Q: The target is a NUDIX hydrolase from Alphaproteobacteria: MRRCGEAPLKGVAYRDRPGAYGVLLLDGDVLLAAQNGALLLPGGGIDPGESPVRALHREVREETGWRIGAPARLAVFARYCWLPEYHYHARKVQHIYVARPIRPLGPPSEPDHVAVWMRAARAVDLLAVEGEARALEAALRRPRLSRP

The starting minibinder is: MLSKERRKEILKFLEDTPPDVFLEESEDVLKNELYIKVTQNKERNGVEIEIGDSDDDDEDVSEDEKMMFLKEVVRVILIQIEKLQEAQRRRALQ

Here is the predicted structure of the unmutated complex.
């Protein structure tokens, strides 16, 4: 599995944290979530017994208020980071999907996130997480094929 | 490239400016070199951030240096918006 970012610290225990994240593209724009001033792909941890796709729909709804279409698998990577809100070191396994925002369903329910819209090409340079920026870049370079 | 002093001045201005001013204005903060427009879009449930360049953006400033400064500006703006949303949520809990 590809690692993005810093190598794991020697002598530190890391907890695996699988998650589902979306490159959410609409008409040249991308829908992002901001938390603590960092621009991020919408997404988060997969709950016990939850599929990655179900987690993606749930997290996008919570963070942005949007319904999305059927997601397609794009990339997966691991990164080693400190999670201050949970007070542990994590090996985050980020499963990245591409999906289309369909319509807003209501205000976001997650209070510490801001939904942000911007030009997708610009966002490649501004995303806080290297692996997420590479995934967005990859989605923009590949021909978009309509799903039947 | 903006001097170190000018960059500090811009960041302090953004920290001290109420974030609802950004959302309702089309005024750019970096008019001579960079253009940032921040607007609220209720139909999209979100904040739109548009970044434009002046036509004189490549002579003495590397793209990497410009991107590093833009990241910091965007970070500060988003932190101010987050503070506004937190304050509004607290009032709604009355």
């Amino acid at each position: 599995m590809r690692r993005c970012g810093e190598a794991p610290l020697k002598g530190v225990a890391y907890r695996d944290r699988p998650g589902a994240y979306g490159v959410l593209l609409l008409d040249g724009d991308v829908l992002l979530a901001a938390q603590n001033g960092a621009l991020l792909l919408p997404g988060g941890g997969i709950d016990p017994g939850e599929s990655p796709v179900r987690a993606l729909h749930r997290e996008v709804r919570e963070e942005t208020g949007w319904r999305i279409g059927a997601p397609a698998r794009l990339a997966v990577f691991a990164r080693y980071c400190w999670l201050p809100e949970y007070h542990y070191h994590a090996r985050k396994v980020q499963h990245i999907y591409v999906a289309r925002p369909i319509r807003p369903l209501g205000p976001p329910s997650e209070p510490d996130h801001v939904a942000v819209w911007m030009r997708a090409a610009r966002a490649v340079d501004l995303l806080a997480v290297e692996g997420e920026a590479r995934a967005l870049e990859a989605a923009l370079r590949r021909p978009r094929l309509s799903r039947p | 490239m903006l001097s170190k002093e000018r960059r500090k001045e811009i960041l302090k201005f953004l920290e001290d400016t109420p974030p609802d001013v950004f959302l309702e204005e089309s005024e750019d903060v970096l008019k001579n070199e960079l253009y940032i427009k921040v607007t609220q879009n209720k139909e999209r449930n979100g904040v739109e951030i548009e970044i434009g360049d002046s036509d004189d953006d490549d002579e003495d400033v590397s793209e990497d240096e410009k991107m590093m400064f833009l990241k910091e500006v965007v970070r500060v703006i988003l932190i101010q918006i987050e503070k506004l949303q937190e304050a509004q949520r607290r009032r709604a809990l009355q």

A: Every structure and binding effect here is computed, with nothing measured.

Q: The binder's Arg44 forms a salt bridge with target Asp29 and contacts Trp66 and Trp117, while Asn45 hydrogen-bonds to target Gly106. What happens to binding with Arg44Phe/Asn45Gln?

A: It is predicted to deteriorate sharply. No reliable bound structure emerges. Losing the salt bridge may contribute, but the two changes cannot be separated here.

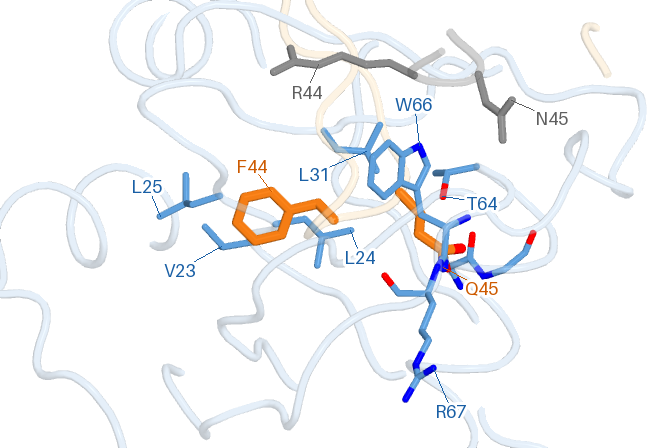
Arg44Phe/Asn45Gln overlaid on the earlier pose, with old side chains gray, new ones orange, and target residues, including Thr64 and Trp66, blue. Here and below, any dashes link polar atoms that lie close in one sampled model; only those that persist from model to model count as bonds in the text.

Q: Ile79 rests against target Gly37, and Gln85 grazes target His113 and Val114. Is Ile79Thr/Gln85Gly expected to enhance or reduce affinity?

A: It is expected to do neither, so the starting design remains the reference. Thr79 only brushes Gly37 and Gly85 has no lasting contact, suggesting that the old side chains contribute little.

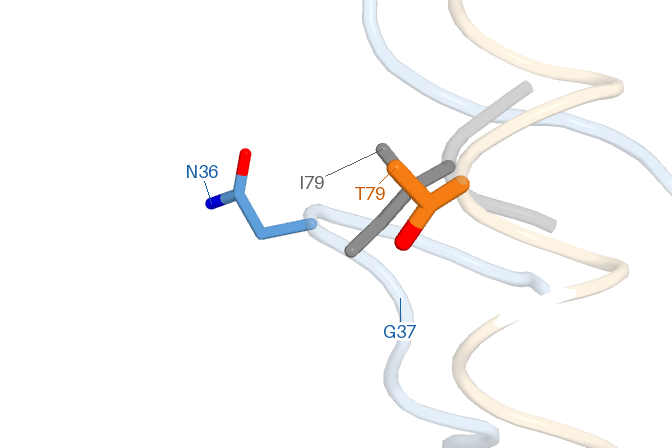
Ile79Thr beside target Asn36 and Gly37.

Q: Val47, on the binder's second strand, touches target Val114 and pairs backbones with Ala115 and Trp117. Glu86 has no stable contact. How would you classify Val47Phe/Glu86Lys?

A: Enhancing, by prediction, and this candidate becomes the reference. Phe47 keeps those contacts, while Lys86 just reaches target Asp112. A larger nonpolar surface or charge attraction could help, though neither change is isolated.

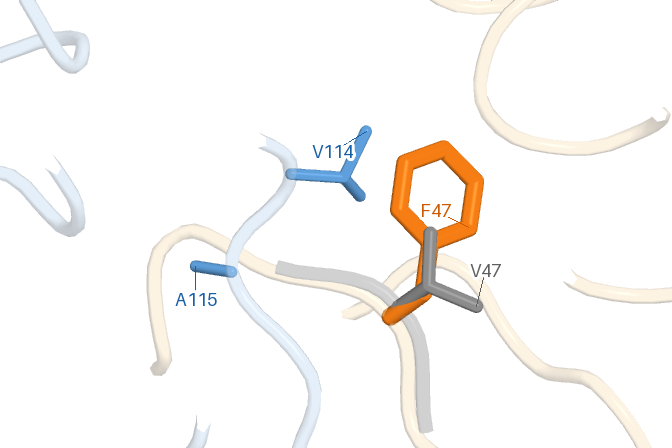
Val47Phe beside target Val114 and Ala115.

Q: On the binder's third helix, Lys71 skims target Asp125 and Leu126, and Leu78 nestles against target Ala34, Gly37 and Leu39. Say we introduce Lys71Gln/Leu78Asn: gain, loss or no real change?

A: A predicted loss. Gln71 hydrogen-bonds to the Asp125 backbone and leans on Leu126, but Asn78 loses Leu39. A polar amide probably suits that nonpolar patch poorly.

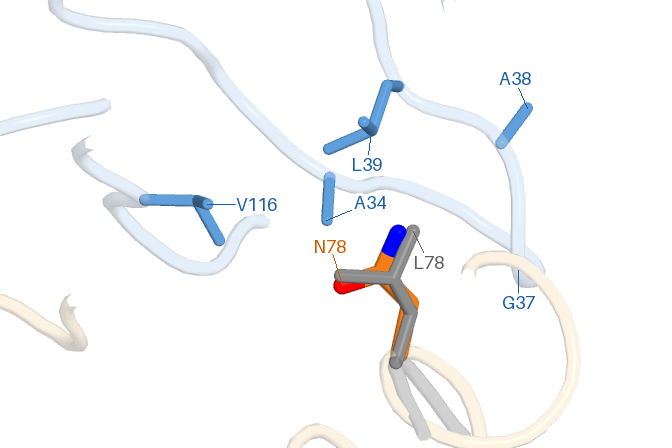
Leu78Asn with target Ala34, Gly37 and Leu39.

Q: Glu82 and Gln85 both touch target Val114, and Gln85 hydrogen-bonds to the target's His113 backbone. What happens with Glu82Lys/Gln85Ile?

A: Predicted binding stays level. Lys82 grazes target Pro111 and Asp112, while Ile85 keeps Val114 without the hydrogen bond. That bond may be dispensable, or offset by new packing elsewhere along the helix.

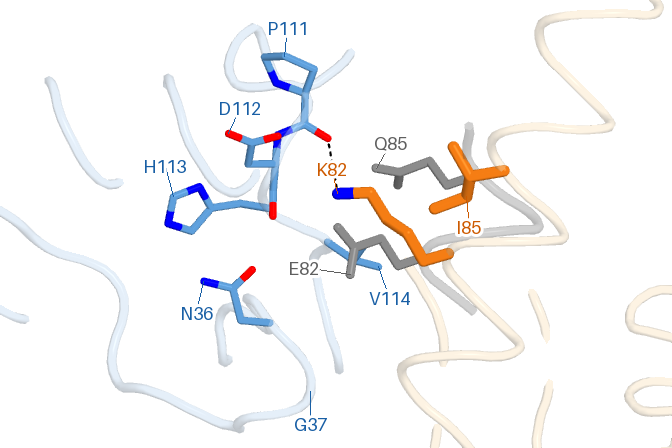
Glu82Lys/Gln85Ile near target Asp112, His113 and Val114.

Q: Glu15, on the first helix, has no steady partner on the target, and Ile79 now only brushes target Gly37. Should Glu15Lys/Ile79Lys raise or lower affinity?

A: Neither is expected. Lys15 stays out of contact, and Lys79 lies against target Asn36 and Gly37, a loop contact that apparently adds little.

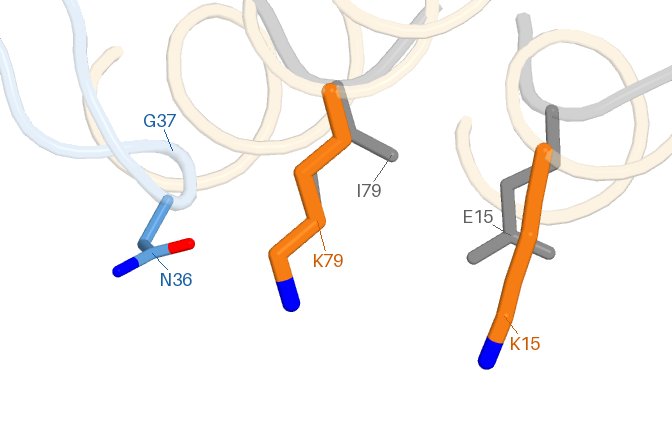
Ile79Lys and Glu15Lys, with target Asn36 and Gly37.

Q: Met67 rests on target Asp125, and Leu70 lightly meets target Arg122 and Leu126. Is Met67Val/Leu70Phe enhancing, neutral or detrimental?

A: Neutral in the prediction. Val67 retains Asp125 and Phe70 settles against Arg122, while target Leu126 trades binder Val74 for Lys71. This stretch of helix seems to accept different nonpolar shapes.

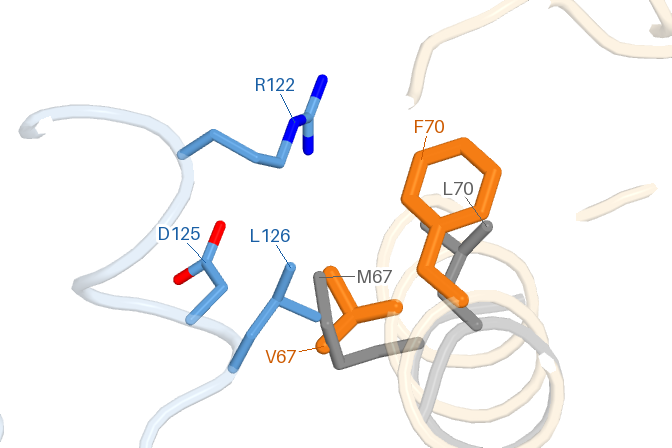
Met67Val/Leu70Phe beside target Arg122, Asp125 and Leu126.

Q: Suppose Met67Ser alone shortens that side chain facing target Asp125. Gain or loss?

A: No real change is predicted. Ser67 hardly reaches Asp125, and binder Lys71 picks up target Leu126. Methionine's bulk appears unnecessary.

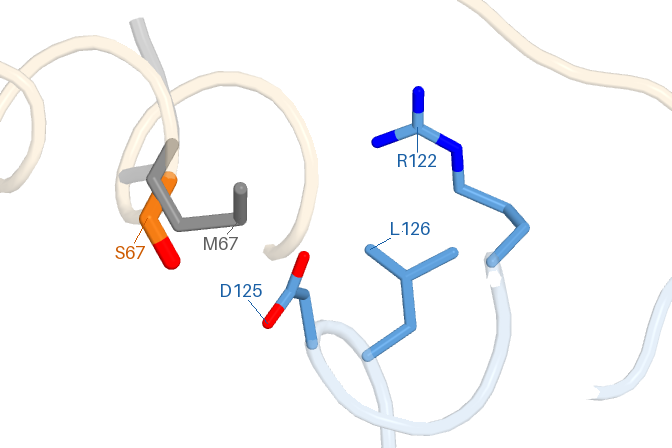
Met67Ser near target Arg122, Asp125 and Leu126.

Q: Gln40, on the first strand, makes no lasting target contact. What happens with Gln40Pro/Met67Leu, which also replaces the methionine against Asp125?

A: Predicted binding deteriorates greatly, leaving no trustworthy pose. Since position 67 tolerates valine and serine, proline is the likelier cause. It lacks a backbone amide hydrogen and could disrupt the binder's own sheet.

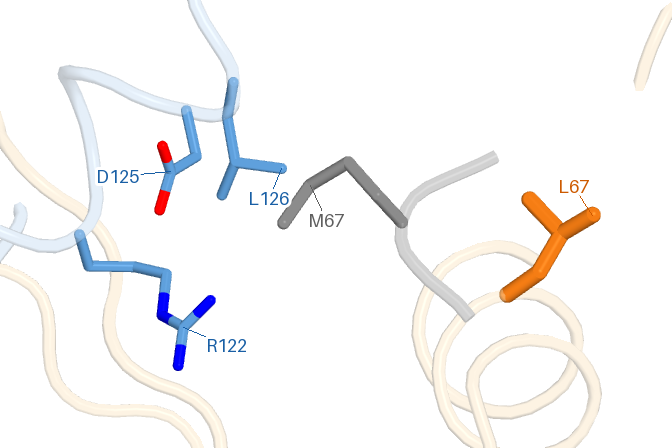
Met67Leu overlaid on the earlier pose, near target Arg122, Asp125 and Leu126.

Q: In the reference, Arg44 holds target Asp29, Trp66 and Trp117, while Asn45 meets target Thr64, Pro104 and Gly106. Is Arg44Val/Asn45Phe expected to enhance or reduce affinity?

A: It is expected to reduce it. Val44 touches target Ala115, and Phe45 takes over Phe47's contacts with target Val114, Ala115 and Trp117, while Phe47 moves to target Met118. The strand apparently slips by two residues, perhaps because its polar anchors are gone.

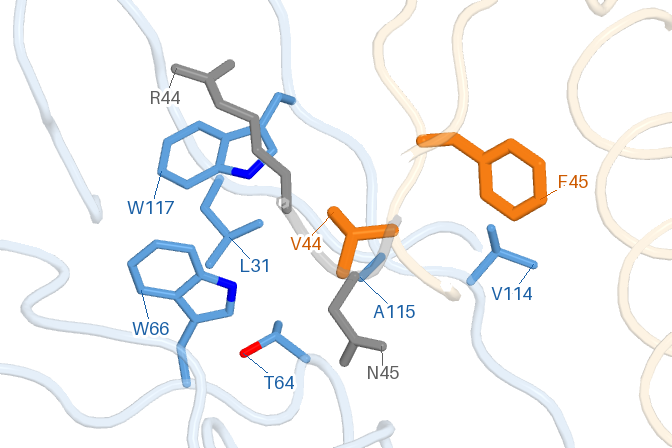
Arg44Val/Asn45Phe with the old binder overlaid on the new pose, near target Trp66, Val114, Ala115 and Trp117.

Q: Loop residue Glu43 grazes target Trp66 and Pro104, and Leu78 covers target Ala34, Gly37 and Leu39. How would you classify Glu43Phe/Leu78Val?

A: Strongly detrimental, as computed, with no dependable complex to inspect. Valine may be too short for leucine's patch and is less favorable in helices, but Phe43 could also be responsible.

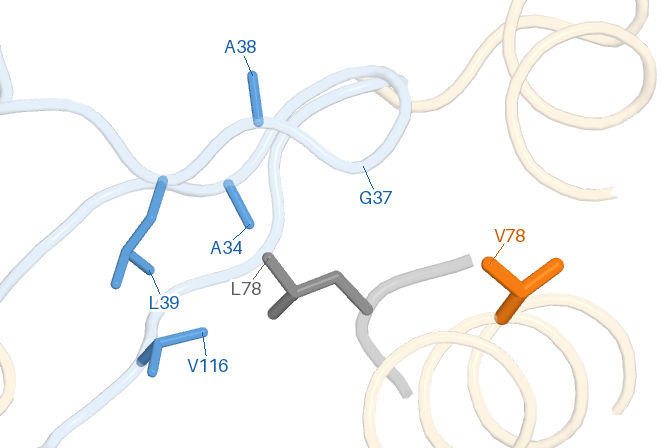
Leu78Val overlaid on the earlier pose, near target Ala34, Gly37 and Leu39.

Q: Lys83, on the third helix, has no consistent target contact. Say we introduce Lys83Leu: gain, loss or neither?

A: No real change in modelled binding. Leu83 finds no partner either, so its chemistry probably matters little to the interface.

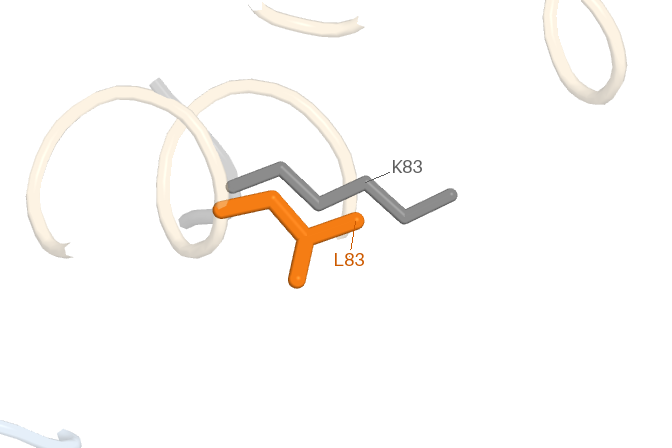
Lys83Leu, with no target residue near enough to draw.

Q: What happens when Arg44His alone replaces the arginine that bridges to target Asp29 and lies against Trp117?

A: Binding is predicted to fall steeply, and the binder cannot be placed with confidence. This isolates the importance of Arg44. Histidine, shorter and mostly uncharged, probably cannot sustain the salt bridge.

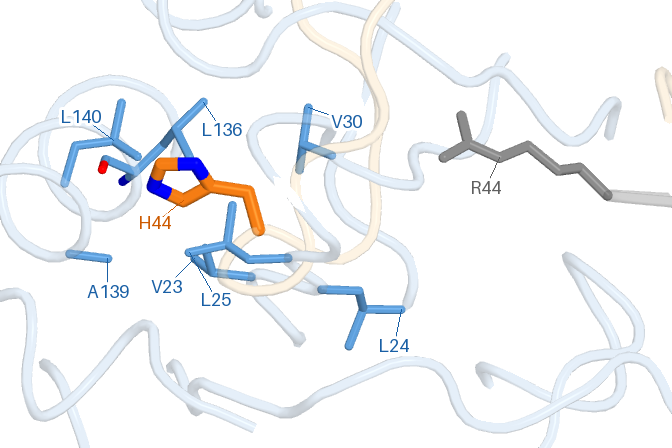
Arg44His overlaid on the earlier pose, with target residues including Val23, Leu25 and Val30.

Q: Glu48, on the second strand, only brushes target Trp117. Should Glu48Val enhance or reduce affinity?

A: It is expected to enhance it, and this candidate becomes the reference. Val48 still only brushes Trp117, so direct contact does not explain the gain. Valine favors strands and may steady this one. Elsewhere, binder Asn45, Gly52 and Leu70 gain contacts with target Trp66, Arg122 and Leu126, respectively.

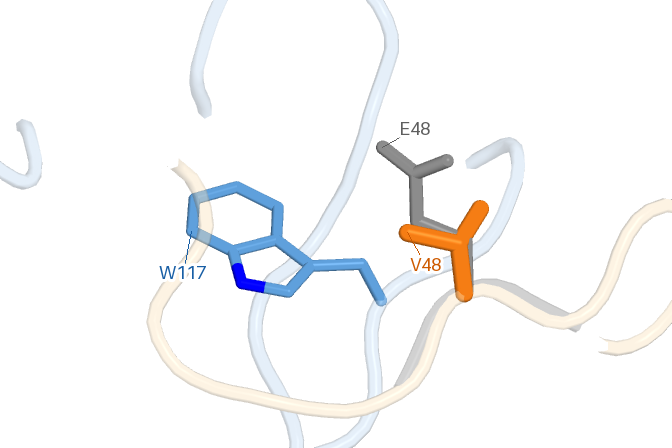
Glu48Val beside target Trp117.

Q: Leu78 now sits against target Ala34, Gly37, Ala38 and Leu39. Is Leu78Phe enhancing, neutral or detrimental?

A: Strongly detrimental in the prediction. Phe78 keeps Ala34 and Leu39 and reaches target Val116, but loses Gly37 and Ala38. Binder Ile49 loses Val116, and binder Glu82 gives up packing with target Gln35 and Asn36 and lies near the similarly charged Asp112. The ring probably crowds the site and displaces its neighbors.

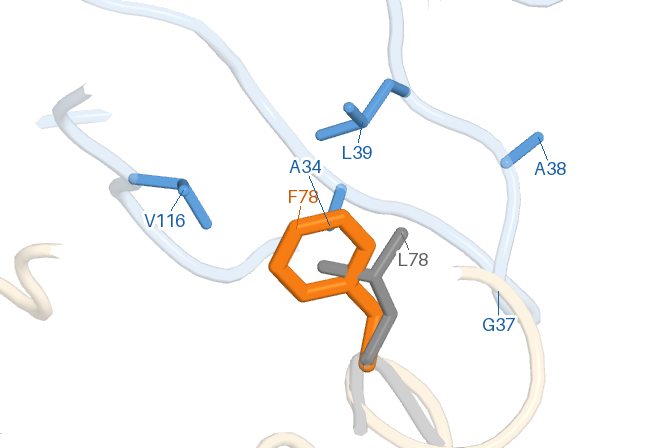
Leu78Phe among target Ala34, Gly37, Ala38, Leu39 and Val116.

Q: Which candidate ranks best overall?

A: The one carrying Val47Phe/Glu48Val/Glu86Lys, predicted to bind far better than the start. Its confidently modelled interface includes a salt bridge from Lys86 to target Asp112. Its sequence is: MLSKERRKEILKFLEDTPPDVFLEESEDVLKNELYIKVTQNKERNGFVIEIGDSDDDDEDVSEDEKMMFLKEVVRVILIQIEKLQKAQRRRALQ

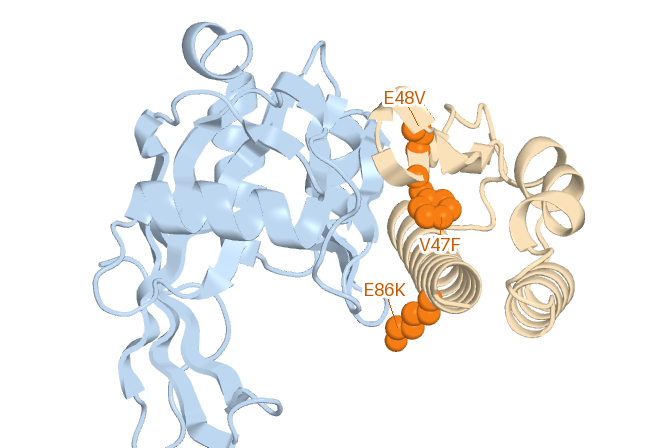
The whole complex, with the target pale blue, the binder pale orange, and side chains that differ from the start as orange spheres.

Q: What does this target want from a binder?

A: The predictions favor a strand paired with target Ala115 and Trp117, carrying nonpolar Phe47 and Ile49 against target Val114 and Val116, with strand-friendly Val48 between them. At one end, the long, positive Arg44 anchors it to target Asp29. At the other, Asp53 pairs with target Arg122, although no candidate tests that contact.

On the binder's helix, they favor leucine at 78, nonpolar and sized for the patch around target Ala34 and Leu39, and possibly a positive charge at 86. Positions 67, 70, 79, 82, 83 and 85 tolerate the changes tried. The predictions argue against replacing Arg44 or putting an aromatic ring at 78. Less certainly, since those changes come paired with others, they also disfavor a polar or shorter residue at 78 and proline in the first strand.